Biochemist: The target is a PilT/PilU family type 4a pilus ATPase from Selenomonadaceae. The site is a mostly helical surface with adjoining loops, and we start from a 73-residue minibinder.

Target: MAMAALFHEALAAGCRQKASDLYLTAGQRVWLRVDGQLMPFGAERVESSALLAWLEEKLGASSLMRLQAREEVDFAFSHGSWRLRGNAFWQRGEPAAVLRFLPPAVPSLATLNLPARTALARILALTSGLVLVCGPTGSGKTTTLAACLDAINQNEARHILTLEDPVEYVFTPARSLINQRELGRDFCSFPAALRSALREMPDVLLVGELRDRAALTTALMAAESGMLVFGTLHTRLAAEAPARIESFYEQEERACVREQVARVLQAVLAQKLLPASGGGRVAAVEVLLRELSVCSLIRQGKYEQLPSVMMRCQQAGMQTMERAVAQLYQEGRITAKTRERYQREERGEREGGMTGGTFFV

Starting binder: RSDSDEDDDEAIRVFRALLRYYVRSQKDGGKSGSDEDAFYLEEMEDIFRYFKATGNKEAVAIALELLLEALRR

Structure prediction before any mutation:
């Protein structure tokens, strides 16, 4: 049997059996994890050359080069209606890959049950501006953005363009035209693809991560041009996002950038996943929303005053991370132990300050 | 304009969008499911309650007019 056919059959079996994982290790049989139990698939051993050829098909040129240089590489691809997220690596001098099956459906906003319903409703009502979702890797940023985009897809006739690294959720077009572009497969650089997006003039633009001045400048221009722009940052708090954006620019440019941000920034959601009291995880969400007082503070660069405004404007749907965590505790969704751990970690982050950089245990 | 006036204007825009989403969901045979419908309705109800609690009679009238217009469709 050709190894390519074996891999395809294993993927198909994993989808049918709703496996959580598929394991490809050179010299071993193919393995599936179904209902937590590891099971072999077939009797044939994975051949090193065949696995590399298969990975070459699945990886972009940049990722393949990194793998050949002995780096671990994350990737994603589709099999039928299912999406898979993979990690390729080397073990004992031979290639291996672990694949995770992702359900085909984009989670709905209702299913996510984020404690930010008012803010999400405001986002759905927008036709233009900049919306940011913040937090570390694994905080649920991509899932939140996908749910927002799918809500728009289901209910609005819009041209939606995404620039992602990688594409994690594949949308099924409903009322909207959707073009999803993946770095390394569909475009070569975010700055170039963003400039192209300005010429296309989509109604909605998602940028997977705003990593540099060029991407931010183009995203701000797009929002000013009447697009609804979604992006991500890695700031811990929503109130930190305007300062983070400004930090990408030279001193001479900062007054202009503050004015642009004040004109277009509509919402910042900062997410933190916490252990839920009933098992699993729950999100605490800091919410910064557009208000006249917020715009004024941003124009003046008085970012340290944003939390005070957010505490005063809770009726509008704003909240600090500290308040969001307290609310989850009051609702019984997290334990006192979880809240206390957050409070200890938060004290450490504040003592480390904006200039400290290193968090100690 | 104050933050309170801006909040009320924004709340009306949000109410209109949620109502549009809800109406479209109903016309599509409820393909979004009951959980999605509950999301739209719960937030609309909270906005309406907010307008009544703050005594904003103009906003209540606007919201009622929007509801009546939606029922005709």
């Amino acid at each position: 049997m050709a190894m390519a056919a074996l891999f395809h059959e294993a993927l198909a079996a994993g989808c049918r059996q709703k496996a959580s994982d598929l394991y490809l290790t050179a010299g071993q049989r193919v393995w599936l994890r179904v209902d937590g139990q590891l099971m072999p698939f077939g009797a044939e051993r994975v051949e090193s050359s065949a696995l590399l050829a298969w990975l070459e098909e699945k990886l972009g040129a940049s990722s393949l080069m990194r793998l050949q240089a002995r780096e671990e590489v994350d990737f994603a691809f589709s099999h039928g209606s299912w999406r898979l997220r993979g990690n390729a690596f080397w073990q004992r001098g031979e290639p291996a890959a672990v694949l995770r099956f992702l359900p085909p459906a984009v989670p709905s906003l209702a299913t996510l049950n984020l404690p930010a319903r008012t803010a999400l409703a405001r986002i759905l009502a927008l036709t233009s501006g900049l919306v940011l979702v913040c937090g570390p890797t694994g905080s649920g940023k991509t899932t939140t953005l996908a749910a927002c985009l799918d809500a728009i897809n289901q209910n609005e006739a819009r041209h939606i363009l995404t620039l992602e690294d990688p594409v994690e959720y594949v949308f099924t077009p409903a009322r909207s035209l959707i073009n999803q572009r993946e770095l390394g497969r569909d475009f070569c650089s975010f700055p170039a693809a963003l400039r192209s997006a300005l010429r296309e003039m989509p109604d909605v633009l998602l940028v997977g991560e705003l990593r540099d001045r060029a991407a931010l400048t183009t995203a701000l221009m797009a929002a000013e041009s009447g697009m609804l722009v979604f992006g991500t940052l890695h700031t811990r708090l929503a109130a930190e996002a305007p300062a983070r954006i400004e930090s990408f620019y030279e001193q001479e440019e900062r007054a202009c950038v503050r004015e642009q941000v004040a004109r277009v920034l509509q919402a910042v959601l900062a997410q933190k996943l916490l252990p839920a009291s009933g098992g699993g995880r729950v999100a605490a969400v800091e919410v910064l929303l557009r208000e006249l007082s917020v715009c004024s503070l941003i124009r003046q660069g008085k970012y340290e005053q944003l939390p005070s405004v957010m505490m005063r404007c809770q009726q509008a749907g704003m909240q600090t991370m500290e308040r969001a965590v307290a609310q989850l505790y009051q609702e019984g969704r997290i334990t006192a132990k979880t809240r206390e751990r957050y409070q200890r970690e938060e004290r450490g982050e504040r003592e480390g300050g904006m200039t400290g950089g290193t968090f100690f245990v | 304009r104050s933050d309170s006036d801006e909040d009320d204007d924004e709340a009306i825009r949000v109410f209109r969008a949620l109502l549009r989403y809800y109406v479209r969901s109903q016309k599509d045979g409820g393909k979004s499911g009951s959980d999605e419908d509950a999301f739209y309705l719960e937030e609309m109800e909270d906005i309406f309650r907010y307008f009544k609690a703050t005594g904003n009679k103009e906003a209540v009238a606007i919201a009622l007019e929007l509801l009546l217009e939606a029922l005709r469709r």

Structural biologist: The structures and changes in binding are all predictions, with nothing measured. Each round is compared with the baseline, the best design so far.

Biochemist: What does leucine in place of the binder's Glu6 do?

Structural biologist: Glu6, in helix 1, has no assignable contacts because the starting binder cannot be placed reliably. Predicted binding is essentially unchanged. The variant has no clear placement either, so Glu6 stays.

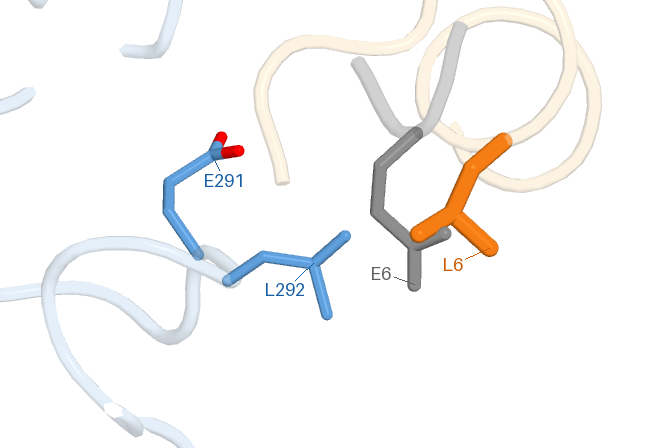
Leucine in place of Glu6 near target Glu291 and Leu292, with the old side chain gray, the new orange and target residues blue. Dashes in these pictures mark polar contacts in a single prediction; a bond that most other predictions lack is treated as absent in the text.

Biochemist: And tryptophan in place of Phe39?

Structural biologist: This helix 2 residue likewise has no defined partners. The mutation is predicted to strengthen binding greatly and enters the baseline. Trp39 lies against target Leu109, Ala110, Arg117, Leu120, Ala121 and Leu124. Its larger ring probably covers enough of this mostly nonpolar patch to anchor the binder.

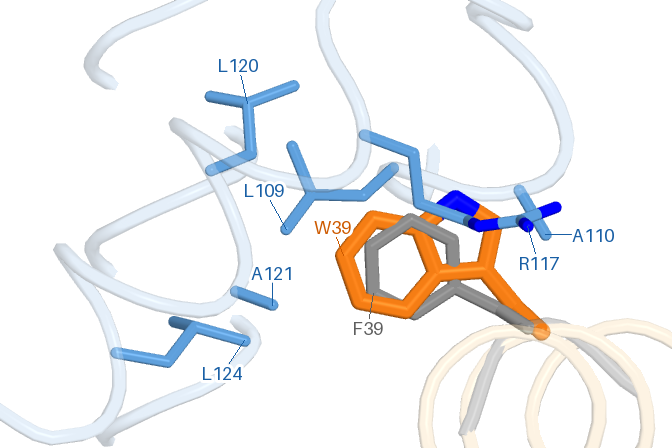
Tryptophan in place of Phe39, with target Leu109, Arg117, Leu120 and Leu124.

Biochemist: What about asparagine in place of Tyr21?

Structural biologist: From helix 1, Tyr21 touches target Leu124, Asn155 and Glu156, hydrogen bonding to the last. The change is computed to be highly unfavorable. The binder loses its defined position, perhaps because a small amide cannot replace the ring's broad surface.

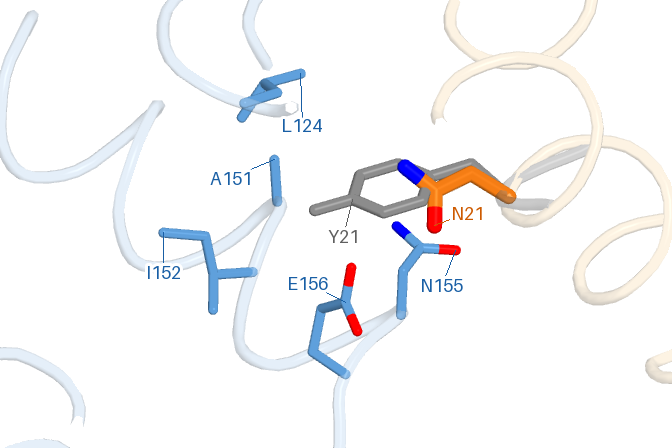
Asparagine in place of Tyr21, overlaid on the earlier pose near target Leu124, Asn155 and Glu156.

Biochemist: Alanine in place of Val14?

Structural biologist: Val14, in helix 1, rests on target Ala121 and Arg122. Alanine is expected to hurt badly. No reliable arrangement remains, suggesting that valine's branches supply important packing.

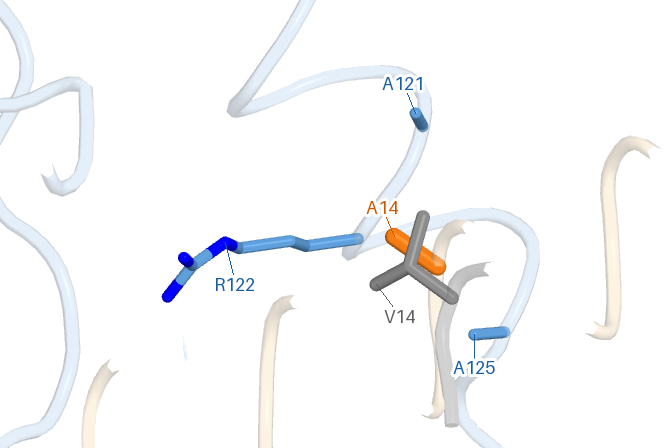
Alanine in place of Val14, with target Ala121, Arg122 and Ala125.

Biochemist: How does arginine in place of Ser32 fare?

Structural biologist: This loop serine has no lasting contact with the target. Arginine is expected to help and is carried forward. It lies against target Gln154 and hydrogen bonds to that residue's backbone and to Asn155. Those gains apparently outweigh the like charge of nearby target Arg175 and two lost hydrogen bonds, from binder Arg13 to the backbone of target Ala125 and from binder Glu36 to target Ser108.

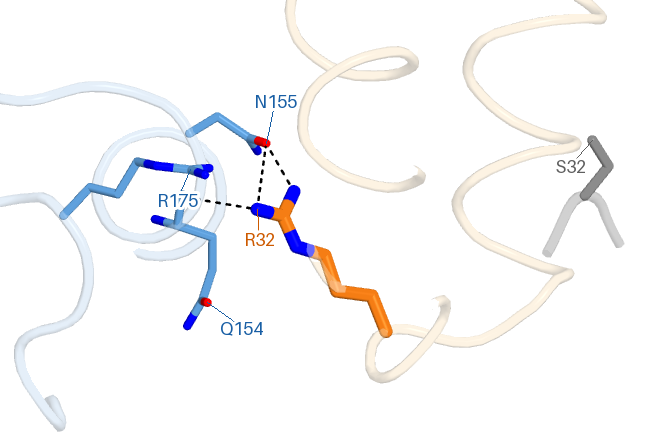
Arginine in place of Ser32 near target Gln154, Asn155 and Arg175, with the old binder overlaid on the new pose.

Biochemist: Tryptophan in place of Asp28?

Structural biologist: Asp28, in helix 1, forms a salt bridge with target Arg175. The mutation is predicted to weaken binding sharply. Placement becomes uncertain, plausibly through the lost charge pair, the added bulk or both.

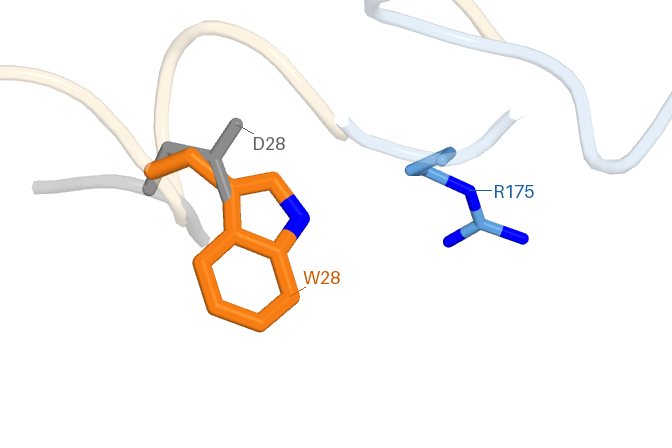
Tryptophan in place of Asp28, with target Arg175.

Biochemist: And glutamine in place of Asp46?

Structural biologist: Asp46, in helix 2, pairs with the charge of target Arg117. The computed effect is neutral, so the baseline stands. Glutamine hydrogen bonds to target Arg117 and Thr118, which may compensate for the salt bridge.

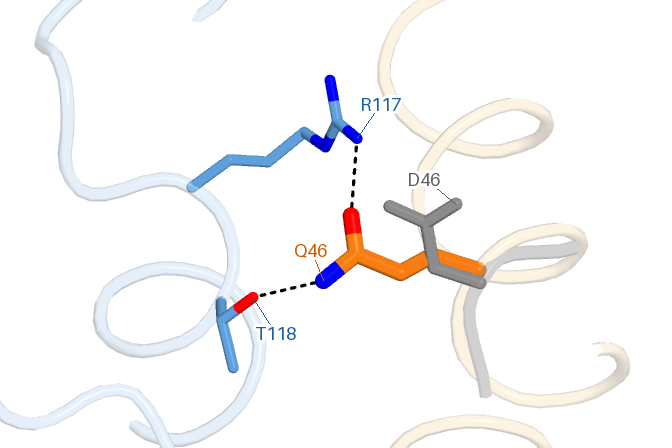
Glutamine in place of Asp46, with target Arg117 and Thr118.

Biochemist: What happens with glutamate in place of Val14?

Structural biologist: Valine contacts target Ala121 and Arg122. Glutamate is computed to be strongly unfavorable. It keeps both contacts and adds a salt bridge to Arg122, but binder Trp39 loses target Ala121 and binder Glu36 loses target Ser108. A longer, charged side chain may disturb the fit.

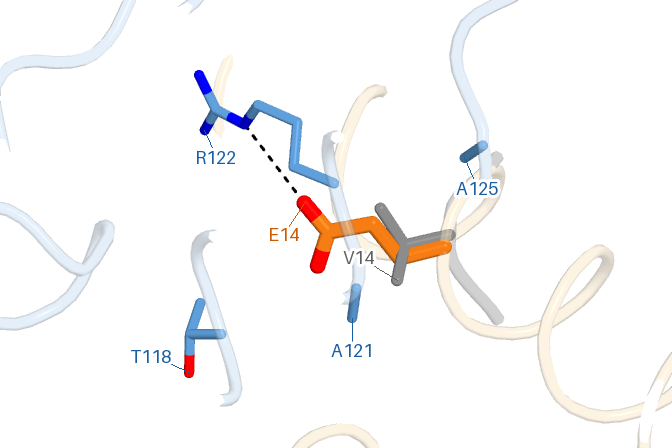
Glutamate in place of Val14, with target Ala121 and Arg122.

Biochemist: Suppose we combine glycine in place of Glu6, aspartate in place of Glu10 and methionine in place of Glu43.

Structural biologist: In helix 1, Glu6 touches target Leu292 and Glu10 forms a salt bridge with target Arg122. Glu43, in helix 2, lies against target Arg117, Thr118 and Ala121, with a salt bridge to the first and a hydrogen bond to the second. The combination is expected to hurt greatly. Gly6 and Asp10 make no stable contacts, and Met43 keeps only packing against Arg117. Binder Asp3 also loses hydrogen bonds to target Leu292 and Ser293, though binder Val14 gains target Ala125. Lost polar contacts may be responsible, but no single mutation can be blamed.

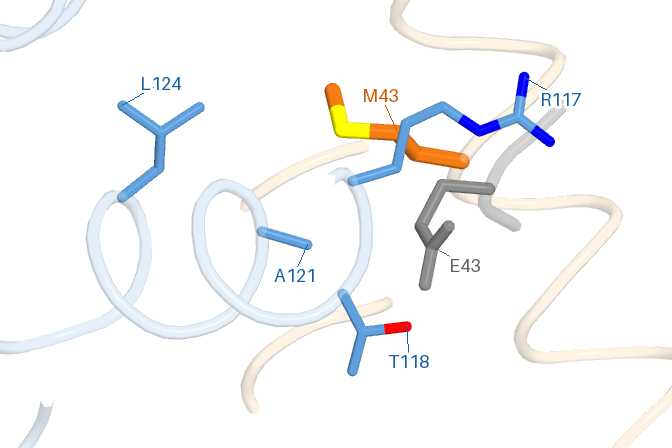
Methionine in place of Glu43, with target Arg117, Thr118 and Ala121.

Biochemist: Methionine in place of Arg24?

Structural biologist: From helix 1, Arg24 hydrogen bonds to the target's Asn155 backbone, forms a salt bridge with its Glu156 and touches its Arg175. Predicted binding is about the same, so arginine stays. Methionine keeps only the Arg175 contact, and relief of charge repulsion may offset the lost bonds.

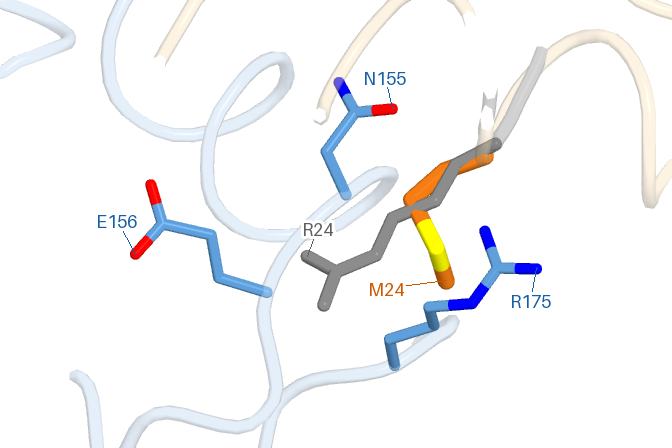
Methionine in place of Arg24, with target Asn155, Glu156 and Arg175.

Biochemist: What about alanine in place of Asp3, asparagine in place of Tyr21 and lysine in place of Glu36?

Structural biologist: Asp3, in helix 1, hydrogen bonds to target Leu292 and Ser293, near Glu291. Tyr21 now touches target Leu124, Ala151, Asn155 and Glu156, while Glu36, in helix 2, meets target Ser108. The set is predicted to weaken binding severely, leaving no dependable placement. Asn21 did that alone earlier, so it could suffice here.

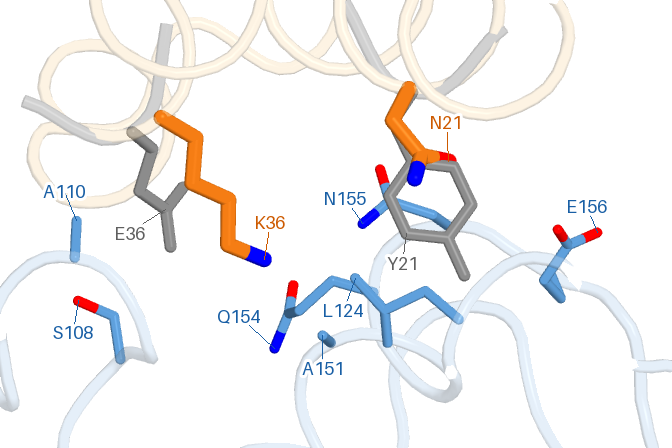
Asparagine in place of Tyr21 and lysine in place of Glu36, overlaid on the earlier pose near target Ser108, Leu124 and Glu156.

Biochemist: Tyrosine in place of Glu43?

Structural biologist: Glu43 contacts target Arg117, Thr118 and Ala121. Tyrosine is computed to be very unfavorable. It retains all three contacts and the Thr118 hydrogen bond, but lacks the Arg117 salt bridge, as methionine did. Negative charge probably matters here.

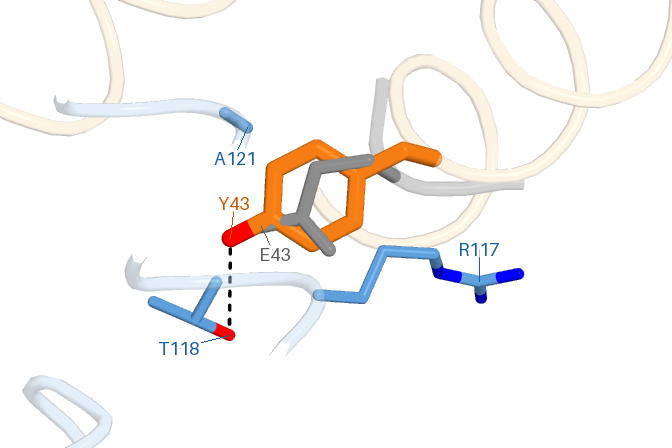
Tyrosine in place of Glu43, with target Arg117, Thr118 and Ala121.

Biochemist: And phenylalanine in place of Glu42?

Structural biologist: Glu42, in helix 2, also forms a salt bridge with target Arg117. This mutation is expected to hurt a great deal. The binder no longer settles into a clear position, possibly because the ring cannot replace that charge pair.

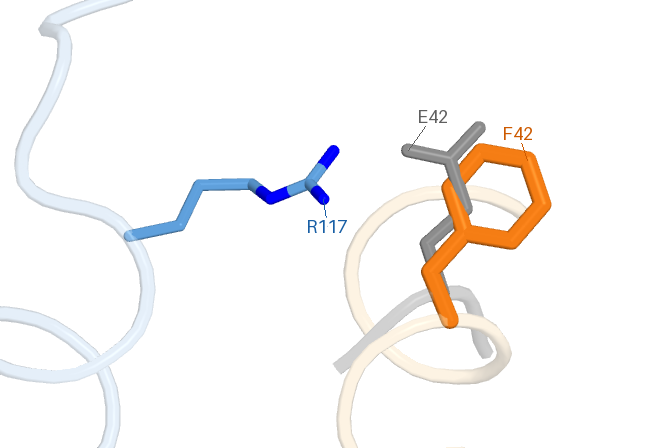
Phenylalanine in place of Glu42, with target Arg117.

Biochemist: Alanine in place of Glu10?

Structural biologist: Glu10 lies against target Arg122 in a salt bridge. Computed binding hardly changes, and the baseline stays. Alanine only grazes Arg122, so that bridge seems dispensable.

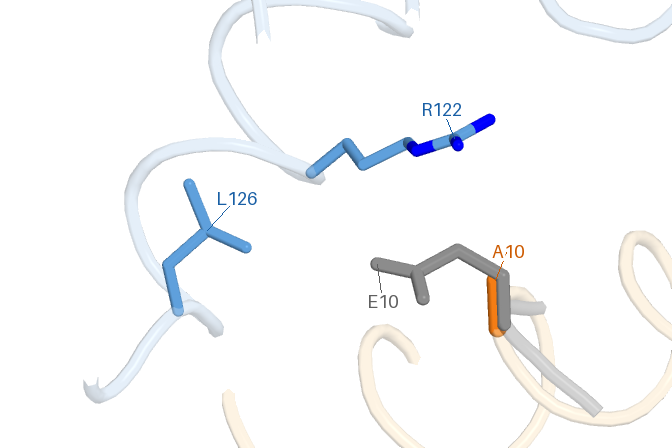
Alanine in place of Glu10, with target Arg122 and Leu126.

Biochemist: How does alanine in place of Val14 fare on the current baseline?

Structural biologist: Valine still sits against target Ala121 and Arg122. Alanine is predicted to weaken binding, though less drastically than before. It touches only Ala121, which binder Trp39 and Glu43 both lose. Valine therefore seems to support the surrounding fit.

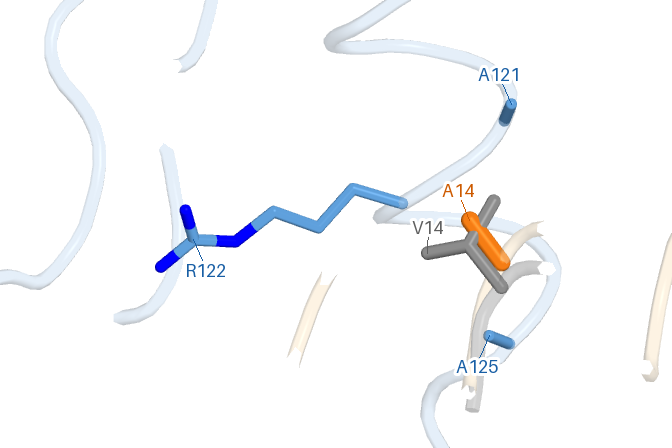
Alanine in place of Val14, beside target Ala121, Arg122 and Ala125.

Biochemist: What of arginine in place of Asp7, phenylalanine in place of Tyr21 and asparagine in place of Arg24?

Structural biologist: Asp7, in helix 1, sits near the like charge of target Glu291. Tyr21 contacts target Leu124, Ala151, Asn155 and Glu156, and Arg24 meets target Asn155, Glu156 and Arg175. Together the mutations are computed to be favorable, and all join the baseline.

Arg7 touches target Glu291 and Ala316, forming a salt bridge with the glutamate. Phe21 preserves the ring's contacts. Asn24 keeps the Asn155 backbone bond and Arg175 contact, shedding both the repulsion and the Glu156 bridge. Binder Val14 gains target Ala125, while binder Glu36 loses target Ser108. Better charge matching is a plausible reason, but the round isolates no single mutation.

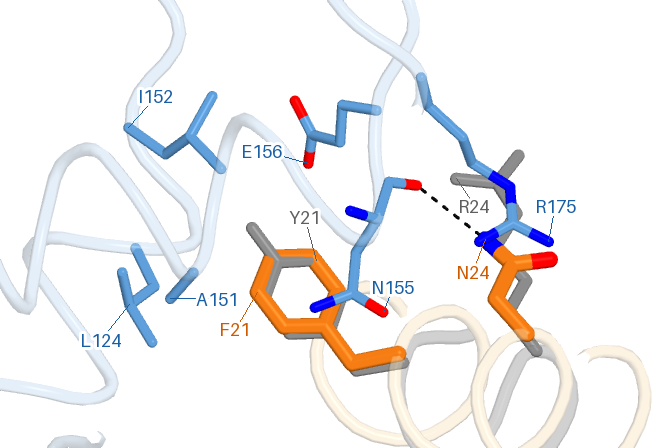
Phenylalanine in place of Tyr21 and asparagine in place of Arg24, with target Leu124, Asn155, Glu156 and Arg175.

Biochemist: Threonine in place of Ala17?

Structural biologist: Ala17, in helix 1, touches target Ala125. The mutation is expected to make little difference and is not kept. Threonine holds that contact, while binder Val14 loses it and binder Phe21 loses target Ala151, apparently at little cost.

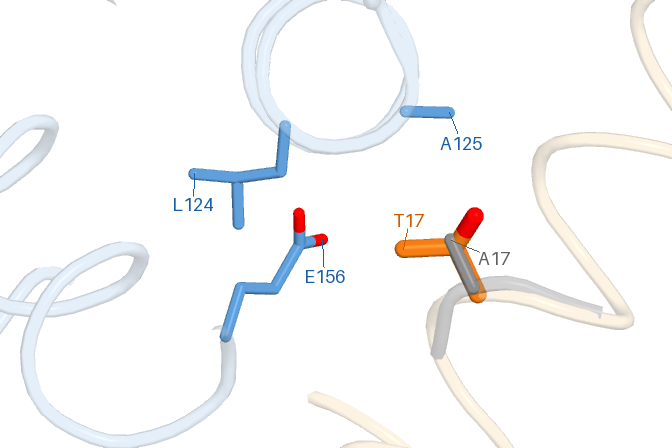
Threonine in place of Ala17, with target Leu124, Ala125 and Glu156.

Biochemist: Which design comes out best?

Structural biologist: The one carrying Arg7, Phe21, Asn24, Arg32 and Trp39. It has a confidently modelled interface and is predicted to bind far better than the start.

Final binder: RSDSDERDDEAIRVFRALLRFYVNSQKDGGKRGSDEDAWYLEEMEDIFRYFKATGNKEAVAIALELLLEALRR

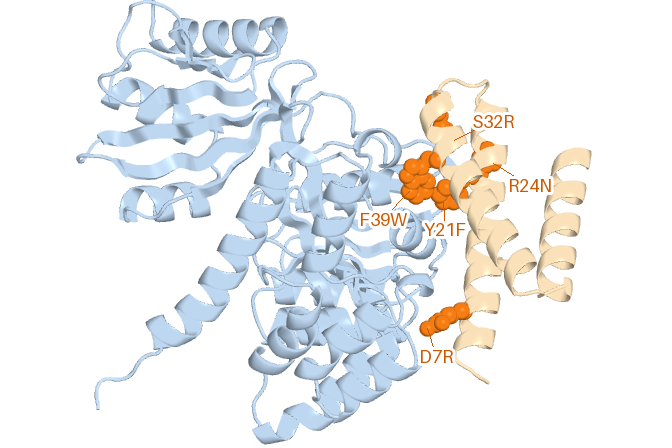
The final complex, with the target pale blue, the binder pale orange and side chains that differ from the start as orange spheres.

Biochemist: So what does this target want from a binder?

Structural biologist: The predictions favor a nonpolar center: tryptophan at binder position 39 against the target's Leu109, Leu120 and Leu124, valine at 14 against its Ala121, and an aromatic ring at 21, where the hydroxyl seems optional.

Around that center, they favor acidic binder residues at 42 and 43 facing target Arg117, and at 28 facing target Arg175. Arginine at binder position 32 reaches target Gln154 and Asn155, while arginine at 7 and asparagine at 24 are supported only as part of a combination. Salt bridges from binder positions 10, 24 and 46 appear replaceable.

They argue against shrinking or charging binder position 14, trading the ring at 21 for a small polar group, or replacing the acids at 28, 42 and 43 with aromatic side chains.